# Shaping a minibinder against a bacterial DUF192 protein

Target, a bacterial DUF192 domain-containing protein: MILRNSRTGAALAVRVERASTVLGRTRGLLGRSGLPQGEALLLEPCASIHTLFMRFPIDAVFLSRELLVVRAISALRPWRATRFHRGAAMAVELPEGTLARTGTREGDLLELEV

Starting binder, a 79-residue miniprotein: QQESERRRRELLRLFRRLRRLINEYRRLAEQGSDEEAIEEVMEEITELVAEIMELRAEDDDEDVYDFADPLEEARREQQ

Folding the sequences together gives this model.
């Protein structure tokens, strides 16, 4: 799956993996190394995330069911948790710097391409 | 007023439990325990973090909460 910003045309990730059923396993994998550029983790349903097992910052977006960016967080550091984001149906964890590189901000519409 | 103090006491209890689970996670990881045992503790930690954030939301919390300082404060108050 490819995640793209409709407004800017930039790809946030070219390999999106879903984690709707195995959150602990996915976070365990991130605890070993960085999230590679071009990869992303999709958490659904999800309105809040935490970074207690991470050793590096990540970028994160919270999306509505229509893939509207409800909240965008750059460089979310380890040992953090977000509030619950009203209107969020899913969250995407991204390599640090992805939001800046793609120009992605709150209110943008994203696309998931198979 | 009494509800706010009750909520504060509950948060302290949850942070103490969270600290114990994090210590357990570290111990299991250091020992090289199997991944299932580690994942189970990670799931408990994740559920507890969600519970803490739900309780904090009753008082209008920040978008991103830093767990490092509250965990250290909970440790001090136990001693």
């Amino acid at each position: 799956m490819i995640l793209r910003n409709s407004r800017t045309g930039a790809a946030l990730a070219v390999r999106v993996e879903r984690a709707s059923t195995v959150l602990g396993r996915t976070r365990g994998l991130l605890g070993r190394s960085g999230l590679p550029q071009g990869e992303a983790l999709l958490l659904e349903p999800c309105a809040s995330i935490h970074t207690l097992f991470m050793r590096f910052p990540i970028d994160a977006v919270f999306l509505s069911r229509e893939l509207l960016v409800v909240r965008a967080i750059s460089a979310l550091r380890p040992w953090r948790a977000t509030r619950f984001h009203r209107g969020a149906a899913m969250a995407v964890e991204l390599p640090e710097g992805t939001l800046a590189r793609t120009g992605t901000r709150e209110g943008d519409l994203l696309e998931l391409e198979v | 007023q009494q509800e706010s103090e009750r909520r504060r006491r509950e948060l302290l209890r949850l942070f103490r439990r969270l600290r114990r689970l994090i210590n357990e996670y570290r111990r299991l990881a250091e020992q090289g325990s199997d991944e299932e045992a580690i994942e189970e503790v990670m799931e408990e930690i994740t559920e507890l973090v969600a519970e803490i954030m739900e309780l904090r939301a009753e008082d209008d919390d920040e978008d991103v909460y830093d767990f490092a300082d509250p965990l250290e404060e909970a440790r001090r108050e136990q001693q």

The site on the target combined a hydrophobic patch around L52, F53 and W79 with an exposed strand running from R80 toward R83. The binder's first two helices lay against the patch and the neighbouring H50. Its short strand, V64 to D66, paired with the target's strand, and its third helix brought F67 and L71 to the patch.

All structures and binding effects described here were computed, not measured.

## Step 1. Y65F

Applied to this binder, Y65F was predicted to benefit binding. Position 65, in the binder's strand, formed a backbone hydrogen bond with target A81 both before and after the swap. The ring stayed and only its hydroxyl was removed, so the contacts offered no clear explanation for the gain. F65 was carried forward.

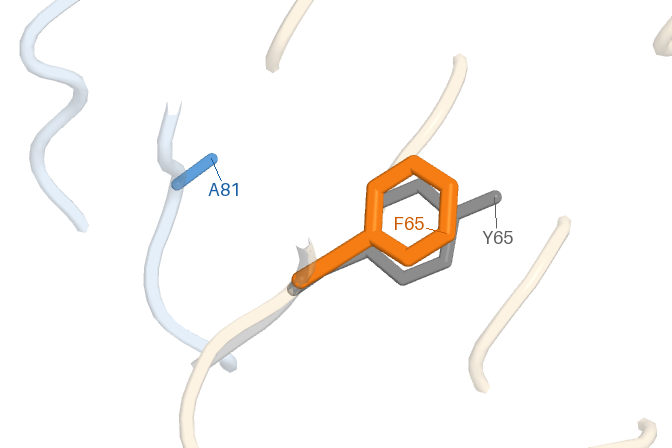
Y65F beside target A81, with the old side chain in gray, the new one in orange and target residues in blue. These views use one predicted model apiece and draw its polar contacts as dashes; the text goes by what most predictions agree on, which may be fewer bonds.

## Step 2. E39W, T46Q and F67I

In predicted binding, E39W, T46Q and F67I together were a large setback from the best design so far. In the binder's second helix, W39 reached target L23 and R27, where glutamate had made no lasting contact. Q46 lay against target H50 and F53 but lacked threonine's hydrogen bond to H50. I67 kept the contacts of phenylalanine and added side-chain packing on target W79.

The lost hydrogen bond may have mattered, but no single swap could be blamed, and all were discarded.

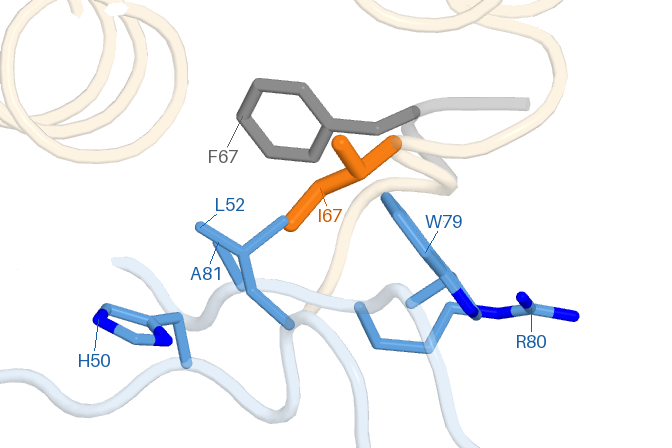
F67I among target H50, L52, W79, R80 and A81.

## Step 3. A57T

The A57T variant was expected to bind less tightly than the best design so far. Neither residue at this position in the second helix touched the target consistently. However, binder E54 lost its contact with target F84, and binder D61 its contact with target R83. Threonine branches close to the backbone and suits helices less well than alanine, so it may have disturbed its neighbours. Alanine stayed.

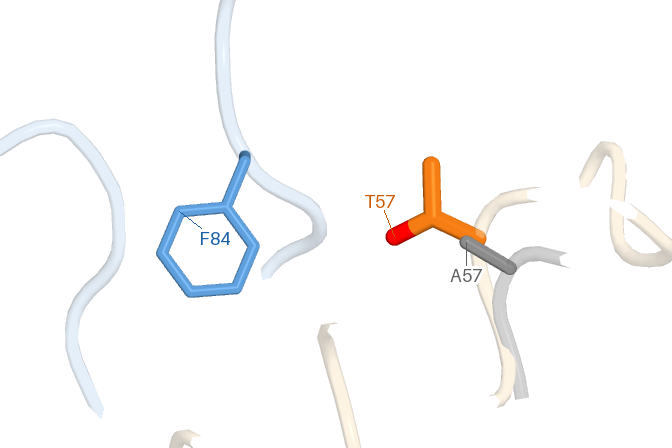
A57T near target F84.

## Step 4. L71A

Introduced into the binder, L71A lowered the predicted affinity. Leucine in the third helix had rested on target W79, which alanine no longer reached. Contacts shifted elsewhere too: binder Y25 met W79, while binder T46 let go of target H50. The leucine probably helped anchor the binder by covering the tryptophan ring, and it was retained.

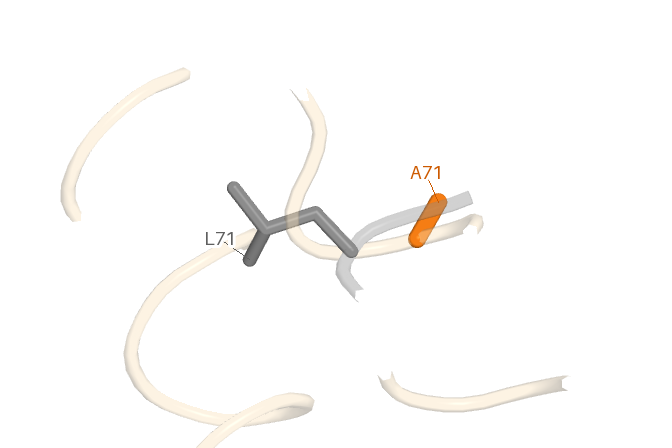
L71A with the old binder laid onto the new pose, and no target residue close enough to be drawn.

## Step 5. M53A

M53A was predicted to favor binding. Methionine in the second helix had pressed against target A81, whereas alanine only grazed A81 and T82. Binder I22, E39 and E43 gained contacts with target F53, L23 and V22, respectively, although binder D63 gave up its salt bridge to target R83 and its hydrogen bond to H85.

A smaller side chain may have let the helices settle more comfortably against the target. A53 joined the best design so far.

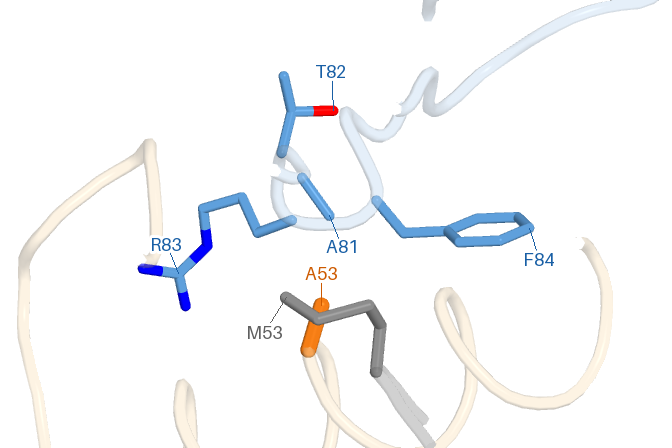
M53A facing target A81, T82, R83 and F84.

## Step 6. A57T with A53 in place

In this background, A57T was a major loss for predicted binding. Binder A57 now sat against target R83, and with threonine in its place the complex could not be modelled with confidence. A snug fit might have left little room for a branched residue, though there were no reliable contacts to confirm this. The swap was dropped.

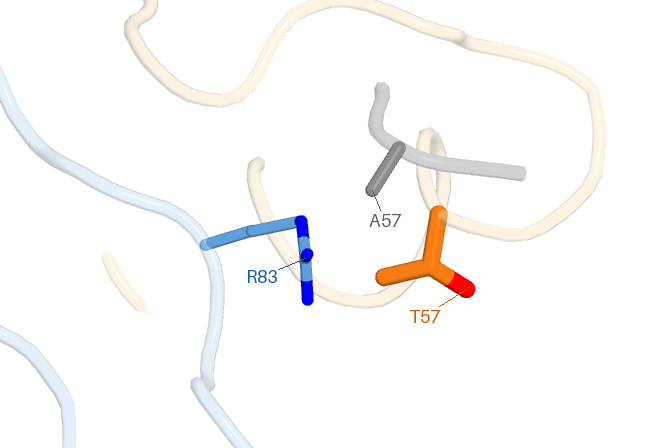
A57T beside target R83.

## Step 7. E5R, R56L and F67M

The variant carrying E5R, R56L and F67M was expected to bind more tightly than the best design so far. Positions 5 and 56, in the first and second helices, made no persistent target contact before or after. M67 preserved the packing on target L52 and A81 and the backbone hydrogen bond with W79, while also nestling against W79 and R80. Binder I22 gained a contact with target L52.

Flexible methionine plausibly suited this uneven pocket, but the gain belonged to the combination. All three swaps were carried forward.

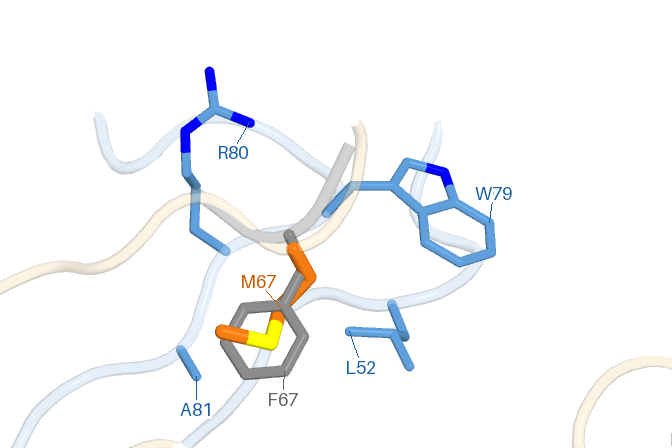
F67M within the pocket formed by target L52, W79, R80 and A81.

## Step 8. A57T with R5, L56 and M67 in place

Here A57T reduced the computed affinity. Threonine kept the contact with target R83 and formed a hydrogen bond to the backbone of target F84, but binder I22 and V49 both came away from target L52. The new polar bond apparently did not make up for poorer seating on the hydrophobic patch. A57 remained.

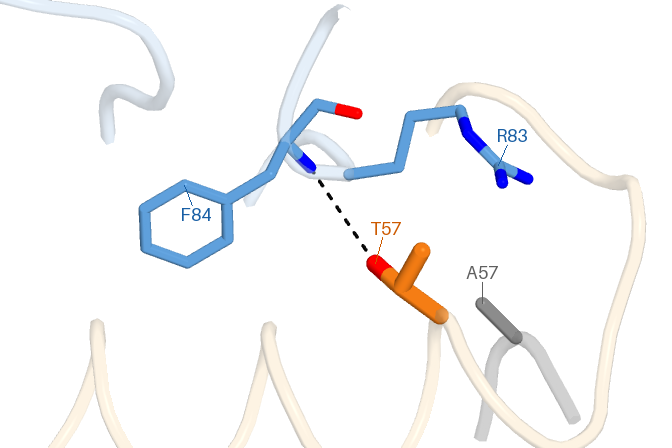
A57T next to target R83 and F84.

## Step 9. R16V, R26S and E54R

Together, R16V, R26S and E54R were predicted to be detrimental to binding. In the first helix, position 16 stayed clear of the target, while S26 lost arginine's light touch on target F53 and W79. In the second, R54 lay against target F84, which glutamate had only brushed.

These small contact changes did not explain the decline. Valine and serine are weaker helix formers than arginine, which may have contributed. None of the swaps was kept.

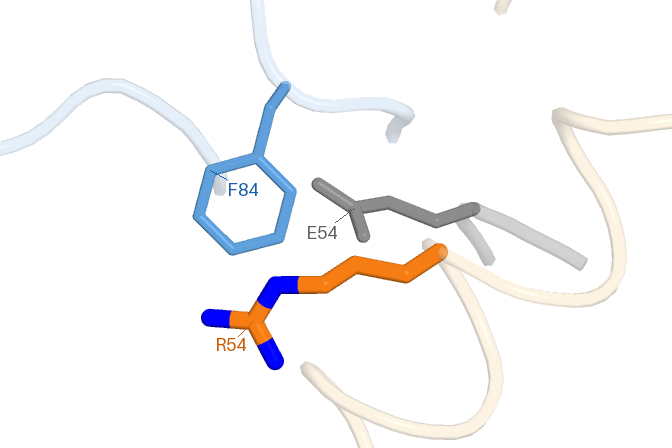
E54R beside target F84.

## Step 10. D34S, E39A and A53M

In modelled binding, D34S, E39A and A53M fell far behind the best design so far. Loop position 34 remained off the interface, and A39 touched target L23 as glutamate had. The restored M53 pressed on target A81 and T82, while binder V49 lost target L52 and binder A57 lost target R83.

This agreed with step 5 in suggesting that bulk at 53 held the helix away, although the other swaps may have shared the cost. The set was discarded.

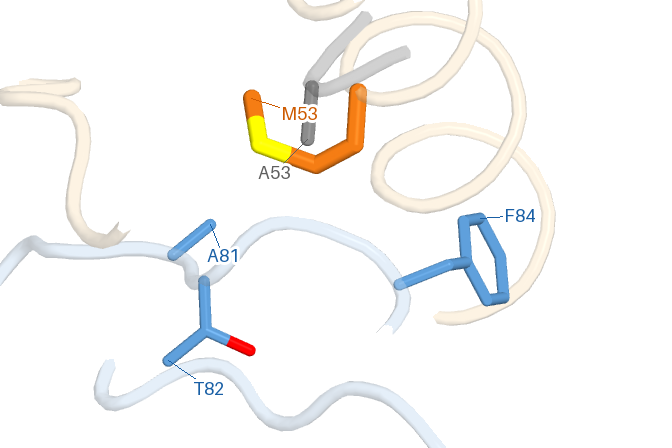
A53M against target A81, T82 and F84.

## Step 11. D60T

The D60T variant was expected to bind about as well as the best design so far. This loop residue formed a hydrogen bond to target R83 through its own backbone, which threonine did equally. That probably explained why the side chain could change with little effect. With no gain, D60 stayed.

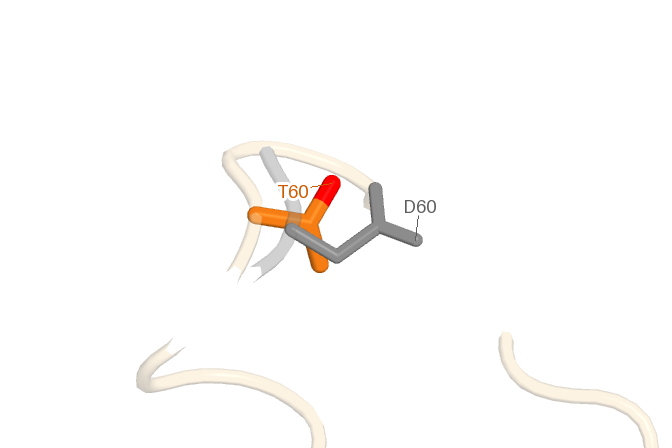
D60T, with no target residue close enough to be drawn.

## Step 12. M67D

M67D severely compromised the predicted affinity. Methionine had filled the space among target L52, W79, R80 and A81, and the aspartate variant yielded no trustworthy binding arrangement. A short, charged side chain would probably pay heavily for leaving water without filling this largely nonpolar pocket. M67 was retained.

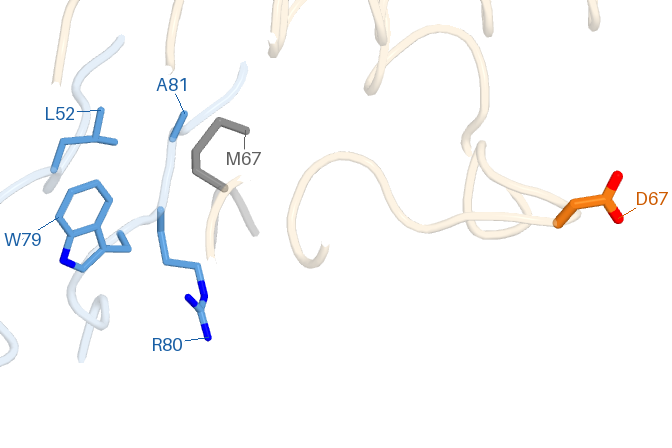
M67D laid onto the earlier design's pose, with target L52, W79, R80 and A81.

## Step 13. D66Y

D66Y was predicted to harm binding. Aspartate in the binder's strand had formed a salt bridge with target R80. Tyrosine lay against R80 and W79 but could not pair charges, and binder M67 lost its packing on W79. The ring seemed a poor trade for the salt bridge and may also have crowded its neighbour. D66 stayed.

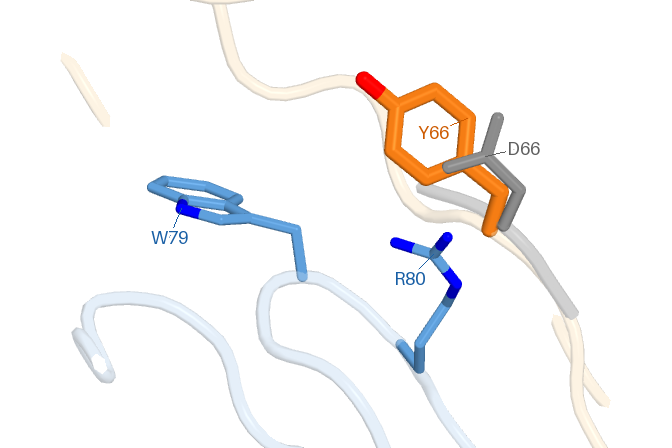
D66Y beside target W79 and R80.

## Step 14. E62D, D63E and F65M

For predicted binding, E62D, D63E and F65M were a move backward from the best design so far. In the loop before the strand, D62 lost the backbone hydrogen bond that E62 had made to target R83, and binder D60 lost its equivalent. E63 kept the salt bridge to target R71 and the backbone pairing with R83, and added a hydrogen bond to target H85. M65 reproduced the contacts of phenylalanine with target A81 and R83.

Even conservative swaps may thus have loosened the loop's hold on R83. They were not adopted.

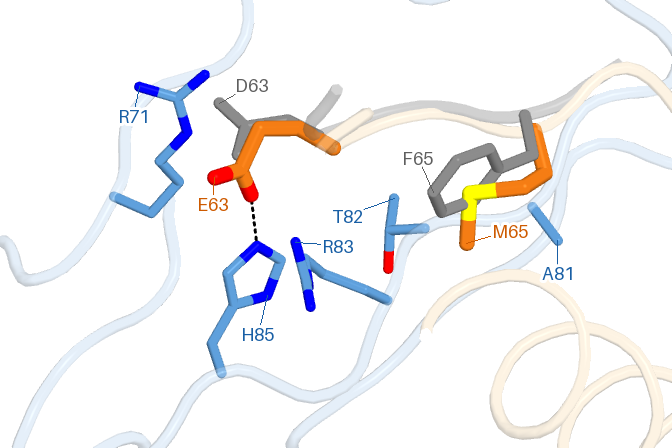
D63E and F65M along target R71, A81, T82, R83 and H85.

## Step 15. A53D, A57I and D63Y

The variant with A53D, A57I and D63Y was expected to bind far less tightly, and no dependable complex emerged. The swaps put a charge where binder A53 had skimmed target A81 and T82, added branched bulk beside target R83, and removed the acid that paired with target R71. Any of these could have been responsible, and none was kept.

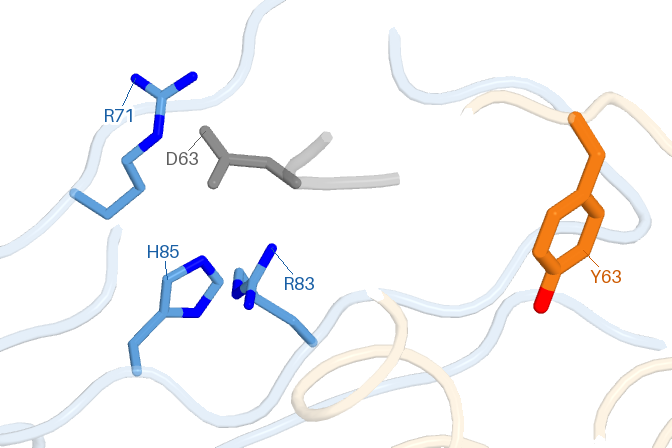
D63Y laid onto the earlier design's pose, near target R71, R83 and H85.

## Step 16. E39Q, D63Y and L71Q

E39Q, D63Y and L71Q together cut the computed affinity sharply, leaving the binder's placement uncertain. Binder E39 had touched target L23, D63 had paired with target R71, and L71 had covered target W79. Losing a salt bridge and a hydrophobic contact at once was a plausible cause, though the effects could not be separated. The set was dropped.

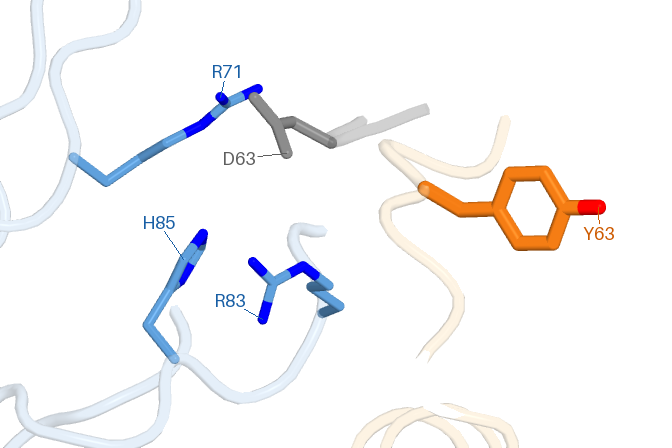
D63Y near target R71, R83 and H85.

## Step 17. E62P, F65D and D66E

E62P, F65D and D66E were predicted to be highly detrimental, and this complex also could not be modelled reliably. Proline would restrict the loop where the backbone of binder E62 had bonded to target R83. Aspartate, a poor strand former, replaced the ring resting on R83, and glutamate lengthened the partner of target R80. Together they may have upset the strand pairing, and all were discarded.

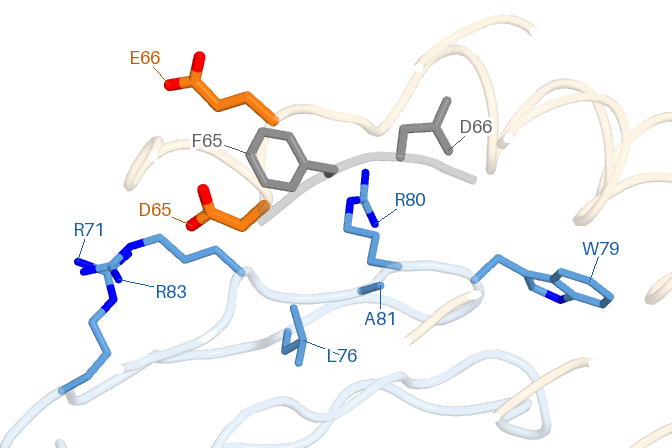
F65D and D66E with target R71, L76, W79, R80, A81 and R83.

## Step 18. A57L

In predicted binding, A57L was a large loss relative to the best design so far. Despite its greater size, leucine failed to hold alanine's contact with target R83, and binder V49 slipped off target L52. Since leucine favors helices, this result and those for threonine pointed to limited space as a likely shared problem. Alanine was retained.

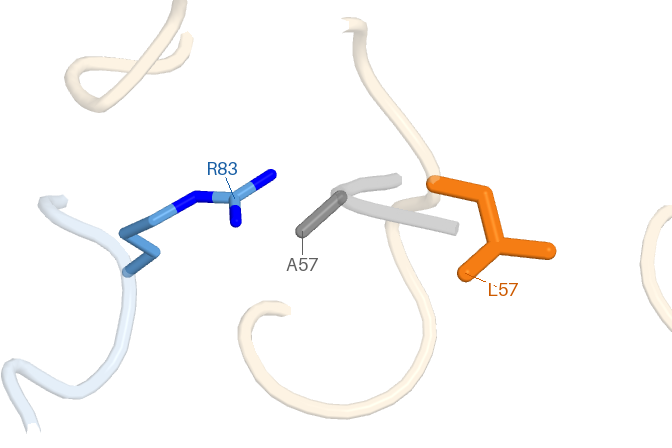
A57L near target R83.

## Step 19. A57G, D66M and L71Y

The variant with A57G, D66M and L71Y was expected to bind much less tightly than the best design so far. G57 traded packing on target R83 for a backbone hydrogen bond to it. M66 touched target R80 without a salt bridge, Y71 did not maintain contact with target W79, and binder L18 lost target L52. The losses at 66 and 71 echoed steps 13 and 4, so the effect of glycine itself remained unknown. The swaps were not kept.

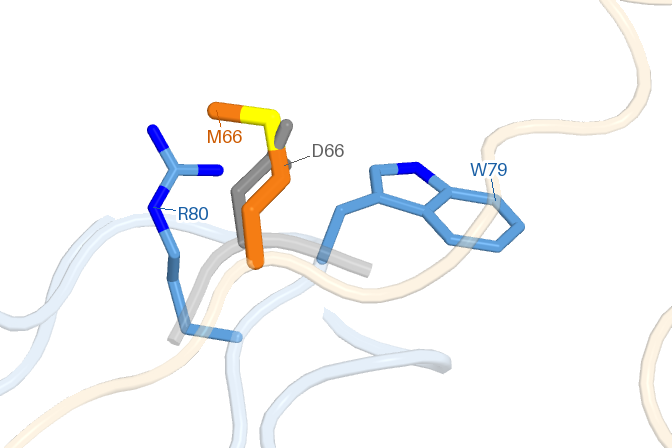
D66M beside target W79 and R80.

## The final design

The best design overall came from step 7 and carried E5R, M53A, R56L, Y65F and F67M. Its interface was modelled with confidence, and it was predicted to bind far better than the starting design.

Final binder: QQESRRRRRELLRLFRRLRRLINEYRRLAEQGSDEEAIEEVMEEITELVAEIAELLAEDDDEDVFDMADPLEEARREQQ

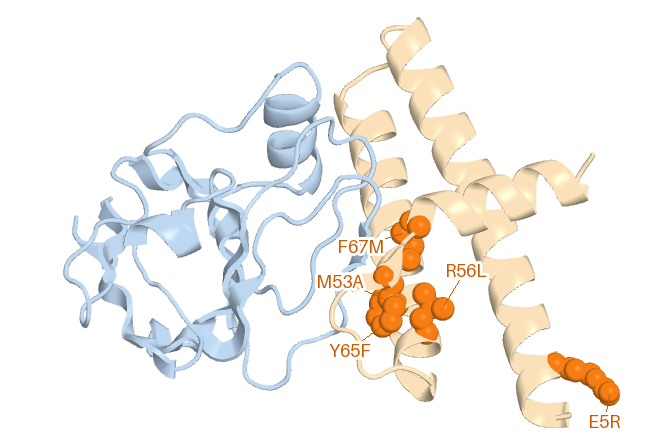
The final complex, with the target in pale blue, the binder in pale orange and the side chains that differ from the start as orange spheres.

## What this target wants from a binder

The predictions favored nonpolar cover for target L52, F53 and W79. Binder L18, I22, Y25, M42, I45 and V49 supplied it from the first two helices, with T46 hydrogen-bonded to target H50, though none of these was varied alone. The third helix completed the cover with leucine at 71 and a sizeable hydrophobic residue at 67, methionine in the best design.

Along the target's strand, the favored design paired the backbones of binder D63, F65 and M67 with target R83, A81 and W79. Binder V64 rested on target I73, L76 and R80, and phenylalanine was preferred to tyrosine at 65. Aspartates at 63 and 66 met target R71 and R80, with the evidence clearest for 66. Where the second helix approached target A81 to R83, the predictions favored alanine at both 53 and 57.

They argued against bulk at those two positions, aspartate at 67, a shortened side chain at 71 and loss of the acid at 66. Added contacts were no guarantee of better predicted binding, particularly when existing ones were given up in exchange.